# A Nanobody on a Bacterial Receiver Domain: A Study in Side-Chain Fit

The target is a response regulatory domain-containing protein from the bacterium *Sporomusa*; the sequence used here may be one domain of it. Receiver domains of this family act as signalling switches, typically controlled by phosphorylation of a conserved aspartate. The binder is a nanobody, a single antibody domain that reaches its target mainly through three loops, CDR1 to CDR3.

The structures and the binding effects described here are plausible, but all are computed and none has been measured.

Target sequence: MNILLVDDDAGSLLGMKFAIEMMGYTCDDCLSPLEAIEKYFPERHDVAVIDYQMPGLNGFEVLQKMRIKNPALKAIIISGCINIKAETEGQPYILLKKPLGDDFFQALKEIEISSMQAGTTLRENVE

Starting nanobody: QVQLQESGGGLVQAGGSLRLSCAASGNDFRILGGGWYRQAPGKERELVAGILSDGFTNYADSVKGRFTISRDNAKNTVYLQMNSLKPEDTAVYYCAVLAGLPSGSSRMYAYWGQGTQVTVSS

Structure prediction before any mutation:
């Protein structure tokens, strides 16, 4: 499983990258929304992990642009805010609230398992 | 801030063993995972072994069956037991610790050790 990871905080980006690699997955990391949109490649990236609060575009806007290339792109959005509204037109994603911990590992394992079970749809986690 | 103390490297004959230790210290942190990367001259850094807070372990294919990663939560220490060492295991080994901090961003951060040389002579 190859993850595209997007966070404008370099320390957090490196930390999440280490977590992904320690789980045995591969990861491409991006420090900006623009880099992420340019780097995203449907044949390479199975999952996007995107920090919500970034300069320029927020995590949902980045996901929206990636989903132009692949409408079925599976995504995790990471946020410290609980007031995030659905901006994906009902398309599913996993929302993880900061601080991150074992829930980050579990979310990635659940995506991997569900992709082995063809036809599984991720639940929408918009509140 | 988390600080790491690495130990256990050195020179060993092929077929020998070494045990690396990585002790984390600091104020108000929680270890979420730990592991080792290695870098040989002229090569890219690679993950050797990792262990997560839930006990999940992962190993590079080149070390499976020879290396064992473990942790001691009471000492905030991660260990790498390296058995049946080969000359191709020669590299600088870097401890990495994944920590959550209670203050500030509440984000997940990685901390690096300074690196310890492992040299396996044939």
């Amino acid at each position: 499983m190859n993850i595209l990871l997007v966070d404008d905080d370099a320390g957090s980006l490196l930390g999440m990258k280490f977590a992904i690699e320690m789980m045995g997955y591969t990861c491409d990391d991006c420090l900006s929304p623009l880099e992420a949109i340019e780097k995203y490649f449907p044949e390479r990236h199975d999952v996007a992990v995107i920090d919500y609060q970034m300069p320029g575009l927020n995590g949902f806007e980045v996901l929206q642009k990636m989903r132009i290339k692949n409408p079925a792109l599976k995504a995790i959005i990471i946020s410290g805010c609980i007031n995030i509204k659905a901006e994906t037109e009902g398309q599913p994603y996993i929302l993880l609230k900061k601080p991150l911990g074992d829930d980050f590992f579990q979310a990635l394992k659940e995506i991997e398992i569900s992709s082995m079970q063809a036809g599984t749809t991720l639940r929408e986690n918009v509140e | 801030q988390v600080q790491l103390q690495e130990s256990g490297g050195g020179l060993v004959q092929a077929g020998g063993s070494l045990r690396l230790s990585c002790a984390a210290s600091g104020n108000d942190f929680r270890i979420l995972g730990g592991g080792w990367y290695r870098q040989a001259p002229g090569k890219e850094r690679e993950l050797v072994a990792g262990i997560l807070s839930d006990g999940f372990t992962n190993y590079a294919d080149s070390v499976k069956g020879r290396f064992t990663i473990s942790r001691d939560n009471a000492k905030n220490t991660v260990y790498l037991q390296m058995n049946s060492l080969k000359p191709e295991d020669t590299a600088v080994y870097y401890c990495a610790v994944l920590a959550g901090l209670p203050s500030g961003s509440s984000r997940m951060y990685a901390y690096w050790g300074q690196g310890t040389q492992v040299t396996v002579s044939s």

Residues are numbered sequentially along each chain. The target site is formed by two helices and nearby loops. Leu14, Met16, Phe18, Ala19, Met22, Met23, Phe104 and Phe105 give it a greasy centre, while Asp9, Glu21, Lys98, Asp102 and Lys109 add charge around it. In the starting model, the binder's Leu52, Phe56, Leu98 and Met108 cover much of the greasy surface, and its Asp54 pairs with target Lys109. Each candidate below changes the template, meaning the best design so far.

## 1. S106N in CDR3

The first edit replaces binder Ser106 with asparagine, and the calculation sees no real difference. The template stays as it is. Ser106 lies against target Pro99, and Asn106 does the same. Both side chains are small to medium, polar and uncharged, which may be why the exchange is neutral.

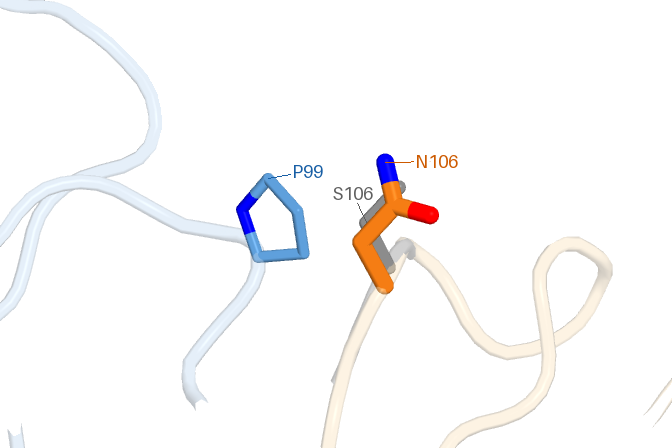
Close-up of S106N beside target Pro99, with the old side chain in gray, the new one in orange and the target in blue. Throughout, dashed lines are the polar contacts of just the one model drawn; the text counts only contacts that most of the models share.

## 2. R107S in CDR3

This edit trades binder Arg107 for serine, and predicted affinity rises; S107 enters the template. Arg107 forms salt bridges with target Asp7, Asp9 and Asp51, but also sits close to Lys98, which carries the same charge. Ser107 gives up those salt bridges, hydrogen-bonds to Ser12, and rests against Met16 and Leu100, with a backbone-to-backbone hydrogen bond to Leu100. Relief from the repulsion at Lys98 may contribute, though the lost salt bridges make the gain less than obvious.

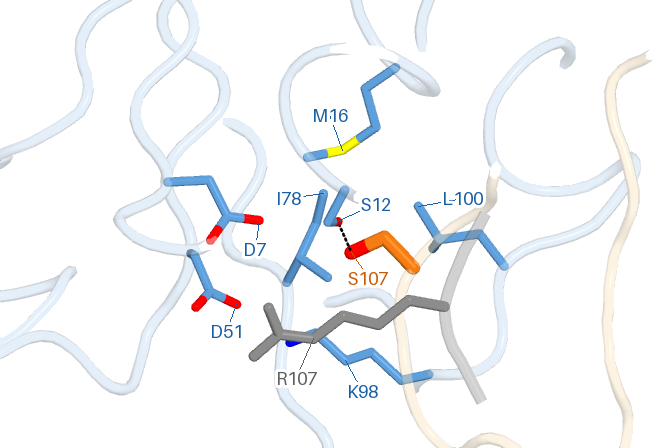
Close-up of R107S among target residues Asp7, Ser12, Asp51, Lys98 and Leu100.

## 3. F56W in CDR2

Exchanging binder Phe56 for tryptophan is expected to hurt, so Phe56 remains. Phe56 covers target Met23; Trp56 keeps that contact and adds Lys109. Elsewhere, Asn58 gains a hydrogen bond to the backbone of Met22, but Tyr37 loses its hydrogen bond to Glu21 and Met108 loses Gly15. The larger ring system may fit only by disturbing its neighbours.

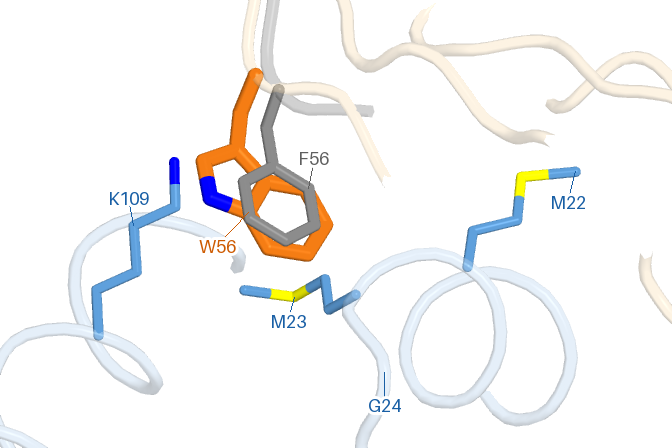
Close-up of F56W near target Met22, Met23 and Lys109.

## 4. G34P in CDR1

With proline in place of binder Gly34, the candidate is a poorer predicted binder, and the template is unchanged. Both residues only graze target Met22, so the contacts do not account for the drop. Proline restricts the backbone far more than glycine does, and a strained CDR1 is one possible cause.

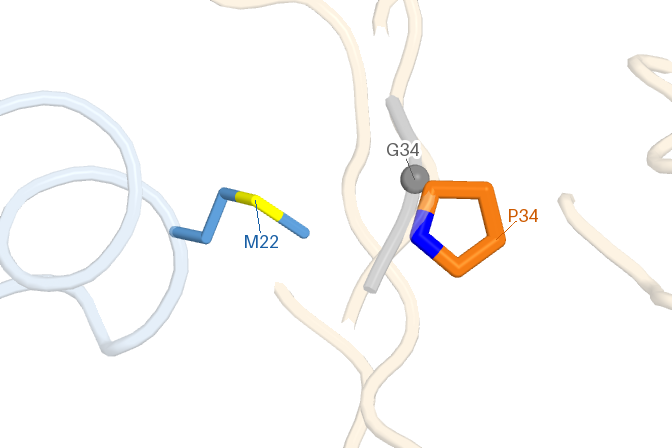
Close-up of G34P near target Met22.

## 5. S107I in CDR3

Position 107 is edited again, from serine to isoleucine. The calculation disfavors it, and Ser107 stays. Ile107 touches target Met16, Lys98 and Leu100, but the hydrogen bond to Ser12 and the backbone link to Leu100 both disappear, and Leu32 loses contact with Phe105. An oily side chain cannot replace serine's hydrogen bond, which probably matters beside polar and charged residues.

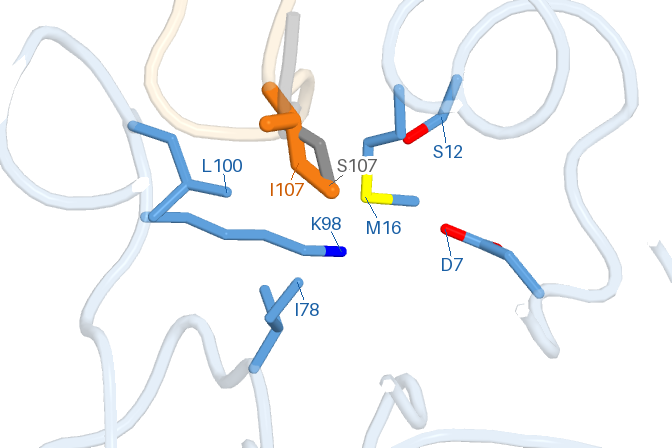
Close-up of S107I with target Ser12, Met16, Lys98 and Leu100.

## 6. N58H in CDR2

Histidine in place of binder Asn58 leaves predicted affinity essentially level, and the edit is not carried forward. Asn58 makes only marginal contact with target Glu21, Met22 and Gly24 in this template, whereas His58 sits firmly on Met23 and Gly24. Phe56 also gains Lys109, while Met108 loses Gly15. These gains and losses may roughly cancel.

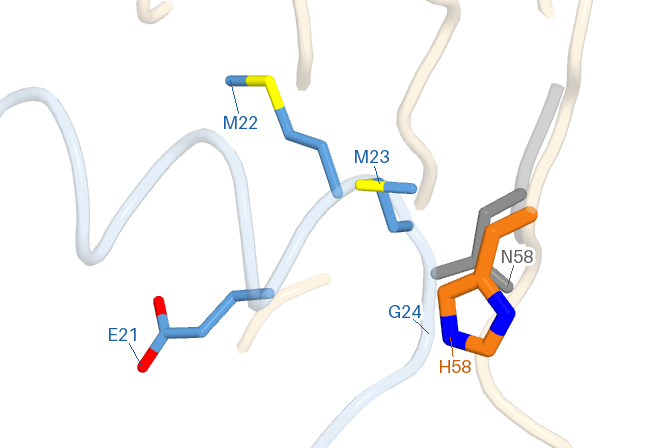
Close-up of N58H near target Glu21, Met22, Met23 and Gly24.

## 7. L52I in CDR2

Turning binder Leu52 into isoleucine gives a better predicted binder, and I52 joins the template. Leu52 touches target Met22, Met23 and Phe105; Ile52 keeps the last two. Asn58 now reaches Met23 and Gly24, while Met108 loses Met16. The two side chains are equally greasy and equal in size, so the benefit may come from shape: isoleucine branches closer to the backbone.

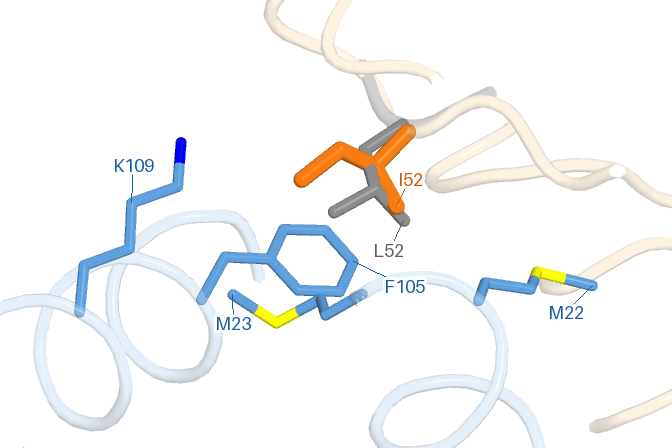
Close-up of L52I against target Met22, Met23 and Phe105.

## 8. G100R in CDR3

Arginine replaces binder Gly100, with no meaningful shift in the prediction, and glycine is retained. Gly100 has no steady target contact. Arg100 lies against target Pro99, while Met108 loses Phe105. The new contact gives the arginine's charge no partner, which may be why it adds so little.

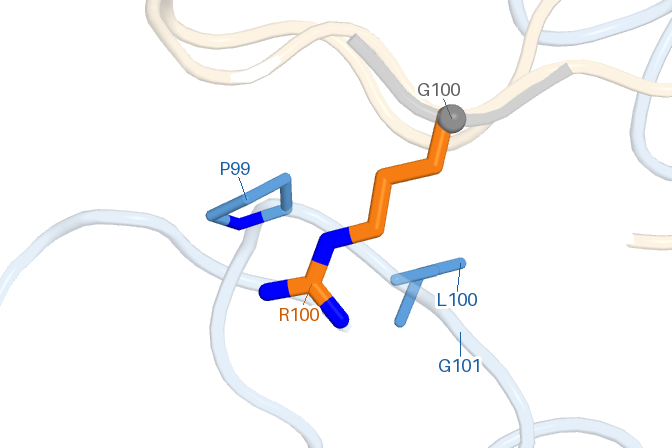
Close-up of G100R near target Pro99, Leu100 and Gly101.

## 9. N58E in CDR2 with S107D in CDR3

Two edits arrive together, both introducing acids, and predicted affinity falls sharply. Neither is kept. Glu58 still touches target Met23 and Gly24 but loses Asn58's hydrogen bond to the backbone of Glu21. Asp107 gains a salt bridge with Lys98 yet sits near Asp9, a like charge. Ala110 also loses Leu14. Added negative charge near target acids is a plausible problem, but the pair cannot show which edit does the damage.

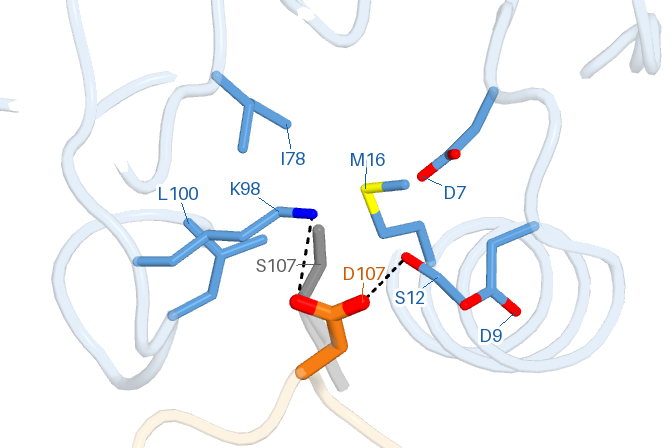
Close-up of S107D, one of the two edits, near target Asp9, Ser12 and Lys98.

## 10. S107N in CDR3

On its own, asparagine at binder position 107 is predicted to perform about as well as serine, so the template does not change. Ser107 here touches target Met16 and Leu100. Asn107 hydrogen-bonds to Asp7 and Ser12 and lies against Ser12, Lys98 and Leu100. The extra contacts bring no predicted gain, and the contact list does not say why.

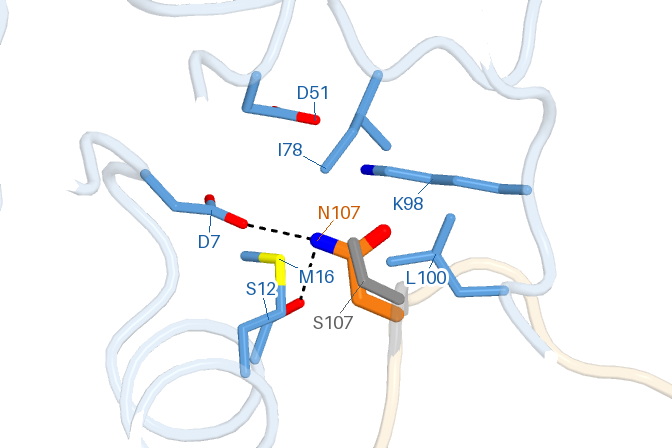
Close-up of S107N with target Asp7, Ser12, Lys98 and Leu100.

## 11. I52F in CDR2

Changing binder Ile52 to phenylalanine is expected to hurt, and Ile52 stays. Phe52 keeps target Met23 and Phe105 and adds Met22. Around it, however, Arg30 loses its salt bridge with Asp102, Leu32 loses Gly101, and Tyr37 loses its hydrogen bond to Glu21. The bulkier ring may gain its own contact at the expense of its neighbours'.

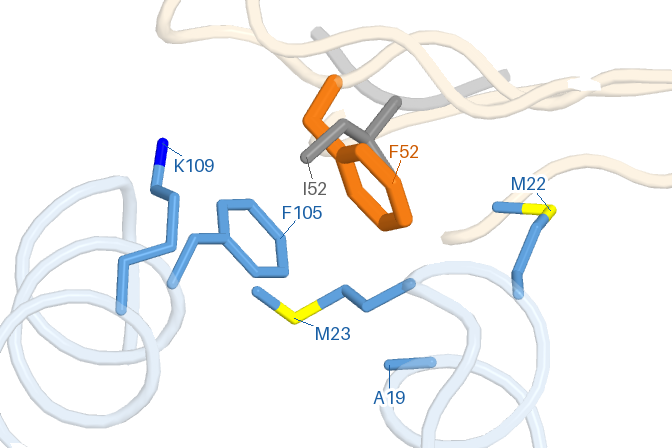
Close-up of I52F against target Met22, Met23 and Phe105.

## 12. S106D in CDR3

Aspartate replaces binder Ser106, and the computed ranking hardly moves; serine remains. Ser106 hydrogen-bonds to target Ser12, while Asp106 only brushes Lys98, Pro99 and Leu100. Ser107 picks up a hydrogen bond to Ser12, and Met108 loses Phe105. The neighbour's new bond may compensate for the one lost.

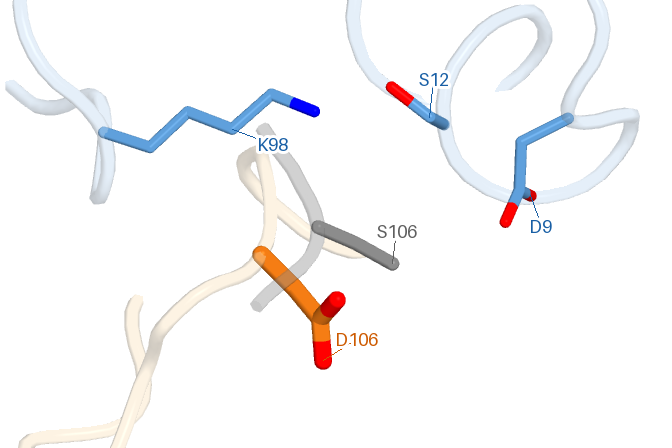
Close-up of S106D near target Asp9, Ser12 and Lys98.

## 13. G34S in CDR1 with A110P in CDR3

This candidate pairs serine at binder position 34 with proline at 110. The calculation favors it, and both edits enter the template. Ser34 makes the same slight contact with target Met22 as Gly34, and Pro110 covers Leu14 and Phe18 just as Ala110 does. Met108 gains Met16 and Tyr109 gains Leu14, but Tyr37 loses its hydrogen bond to Glu21, and Ile52 loses Met23. Proline may steady the CDR3 loop, though the credit cannot be divided between the edits.

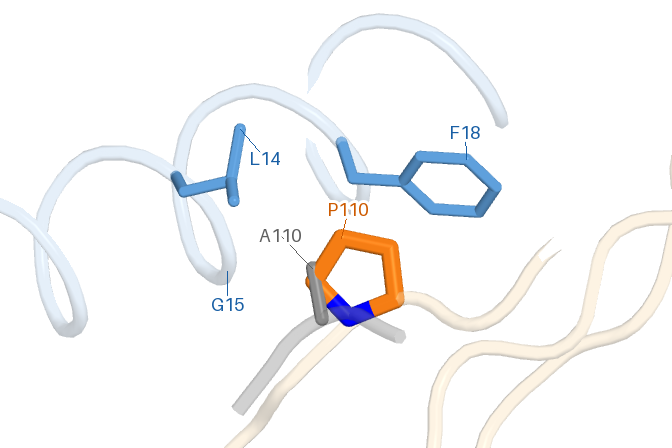
Close-up of A110P, one of the two edits, on target Leu14 and Phe18.

## 14. G33N in CDR1 with L98F in CDR3

Asparagine at binder position 33 and phenylalanine at 98 together make a poorer predicted binder, and the template holds. Asn33 hydrogen-bonds to target Asp102 and touches Phe105, while Phe98 gains Met22 and Phe105 but gives up Gly15. Arg30 loses its salt bridge with Asp102, Leu32 loses Gly101, and Ala96 loses Phe18. Added bulk may be displacing these neighbours, but the two edits are not separated.

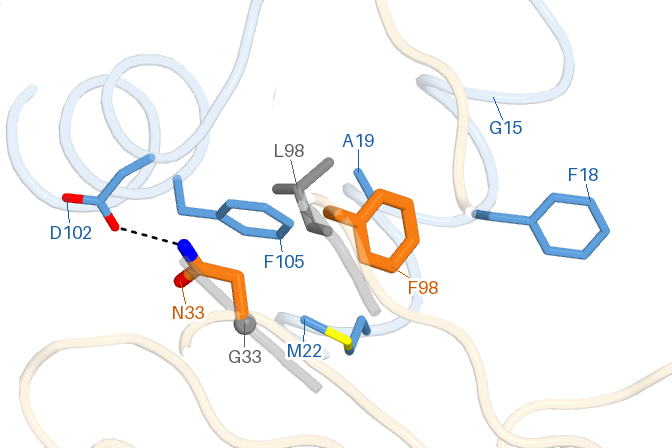
Close-up of G33N and L98F, the old binder laid onto the new pose, with target Phe18, Met22, Asp102 and Phe105.

## 15. L32S in CDR1 with N58R in CDR2

Serine replaces binder Leu32 and arginine replaces Asn58; predicted affinity drops steeply, and neither edit is kept. Leu32 covers target Gly101 and Phe105, whereas Ser32 has only faint contact with Asp102 and Phe105. Arg58 gains a salt bridge with Glu112 and keeps Met23. Ser107 loses Pro99 and Leu100. Lost greasy contact at position 32 is a likely factor, though the pair leaves each edit's share unknown.

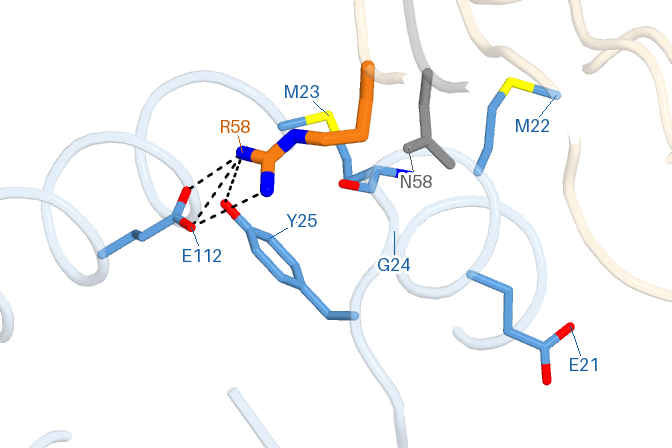
Close-up of N58R, one of the two edits, with target Met23, Gly24 and Glu112.

## 16. G33F in CDR1

Phenylalanine in place of binder Gly33 is strongly disfavored by the calculation, and glycine stays. Gly33 hardly meets target Met22, while Phe33 covers Phe18, Met22 and Phe105. Yet Asn58 loses Met23, Ser107 loses its hydrogen bond to the backbone of Leu100, and Tyr109 loses Leu14. The large ring probably needs room that the template does not have.

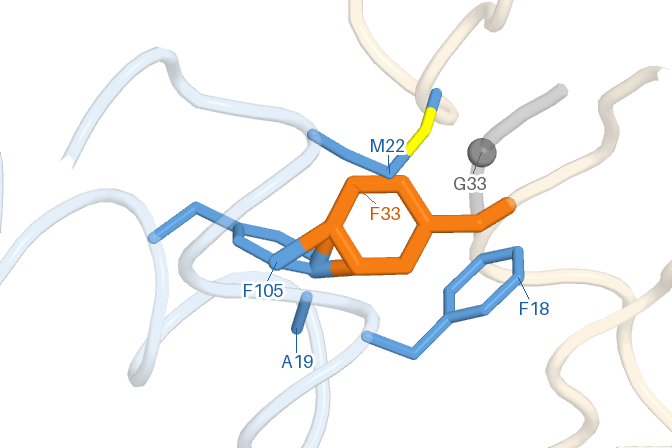
Close-up of G33F against target Phe18, Met22 and Phe105.

## The design that emerges

The overall best is the template from candidate 13, which carries R107S, L52I, G34S and A110P. It is predicted to bind far better than the starting nanobody, with moderate confidence in the modelled interface.

Final nanobody: QVQLQESGGGLVQAGGSLRLSCAASGNDFRILGSGWYRQAPGKERELVAGIISDGFTNYADSVKGRFTISRDNAKNTVYLQMNSLKPEDTAVYYCAVLAGLPSGSSSMYPYWGQGTQVTVSS

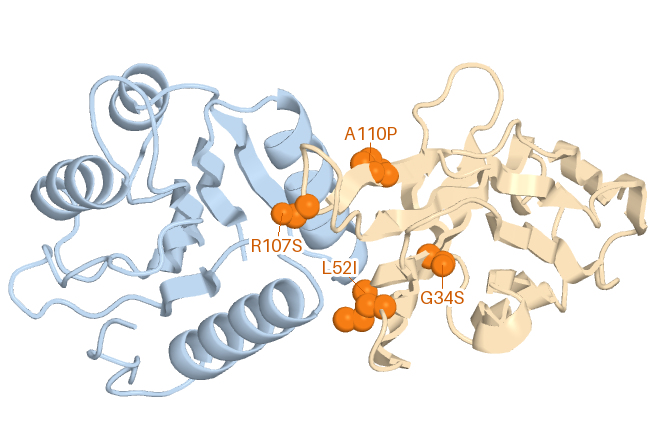
The whole final complex, target in pale blue and binder in pale orange, with the side chains that differ from the start as orange spheres.

## What this target wants from a binder

The predictions favor a greasy core of well-fitted, medium-sized side chains. At position 52, isoleucine is preferred to both leucine and phenylalanine; at 56, phenylalanine is preferred to tryptophan. Leu32, Leu98 and Met108 cover the greasy surface too. Replacing Leu32 or Leu98 coincides with losses, but only in paired edits.

Position 107, near target Ser12 and Lys98, suits a small, uncharged polar residue: serine and asparagine do equally well, while arginine and isoleucine do worse. Aspartate appears only in a failing pair. Position 58 accepts asparagine or histidine, with glutamate and arginine doubtful for the same reason. Position 106 tolerates serine, asparagine or aspartate, and position 100 tolerates arginine without benefit.

Glycine looks best at 33. Position 34 disfavors proline but accepts serine alongside Pro110, a pair whose benefit remains shared. Arg30 with target Asp102, and Asp54 with Lys109, supply modelled salt bridges worth preserving, although neither binder residue is itself varied.

The main thing to avoid is bulk that wins contacts of its own while costing its neighbours theirs. More contacts do not reliably mean a better predicted binder.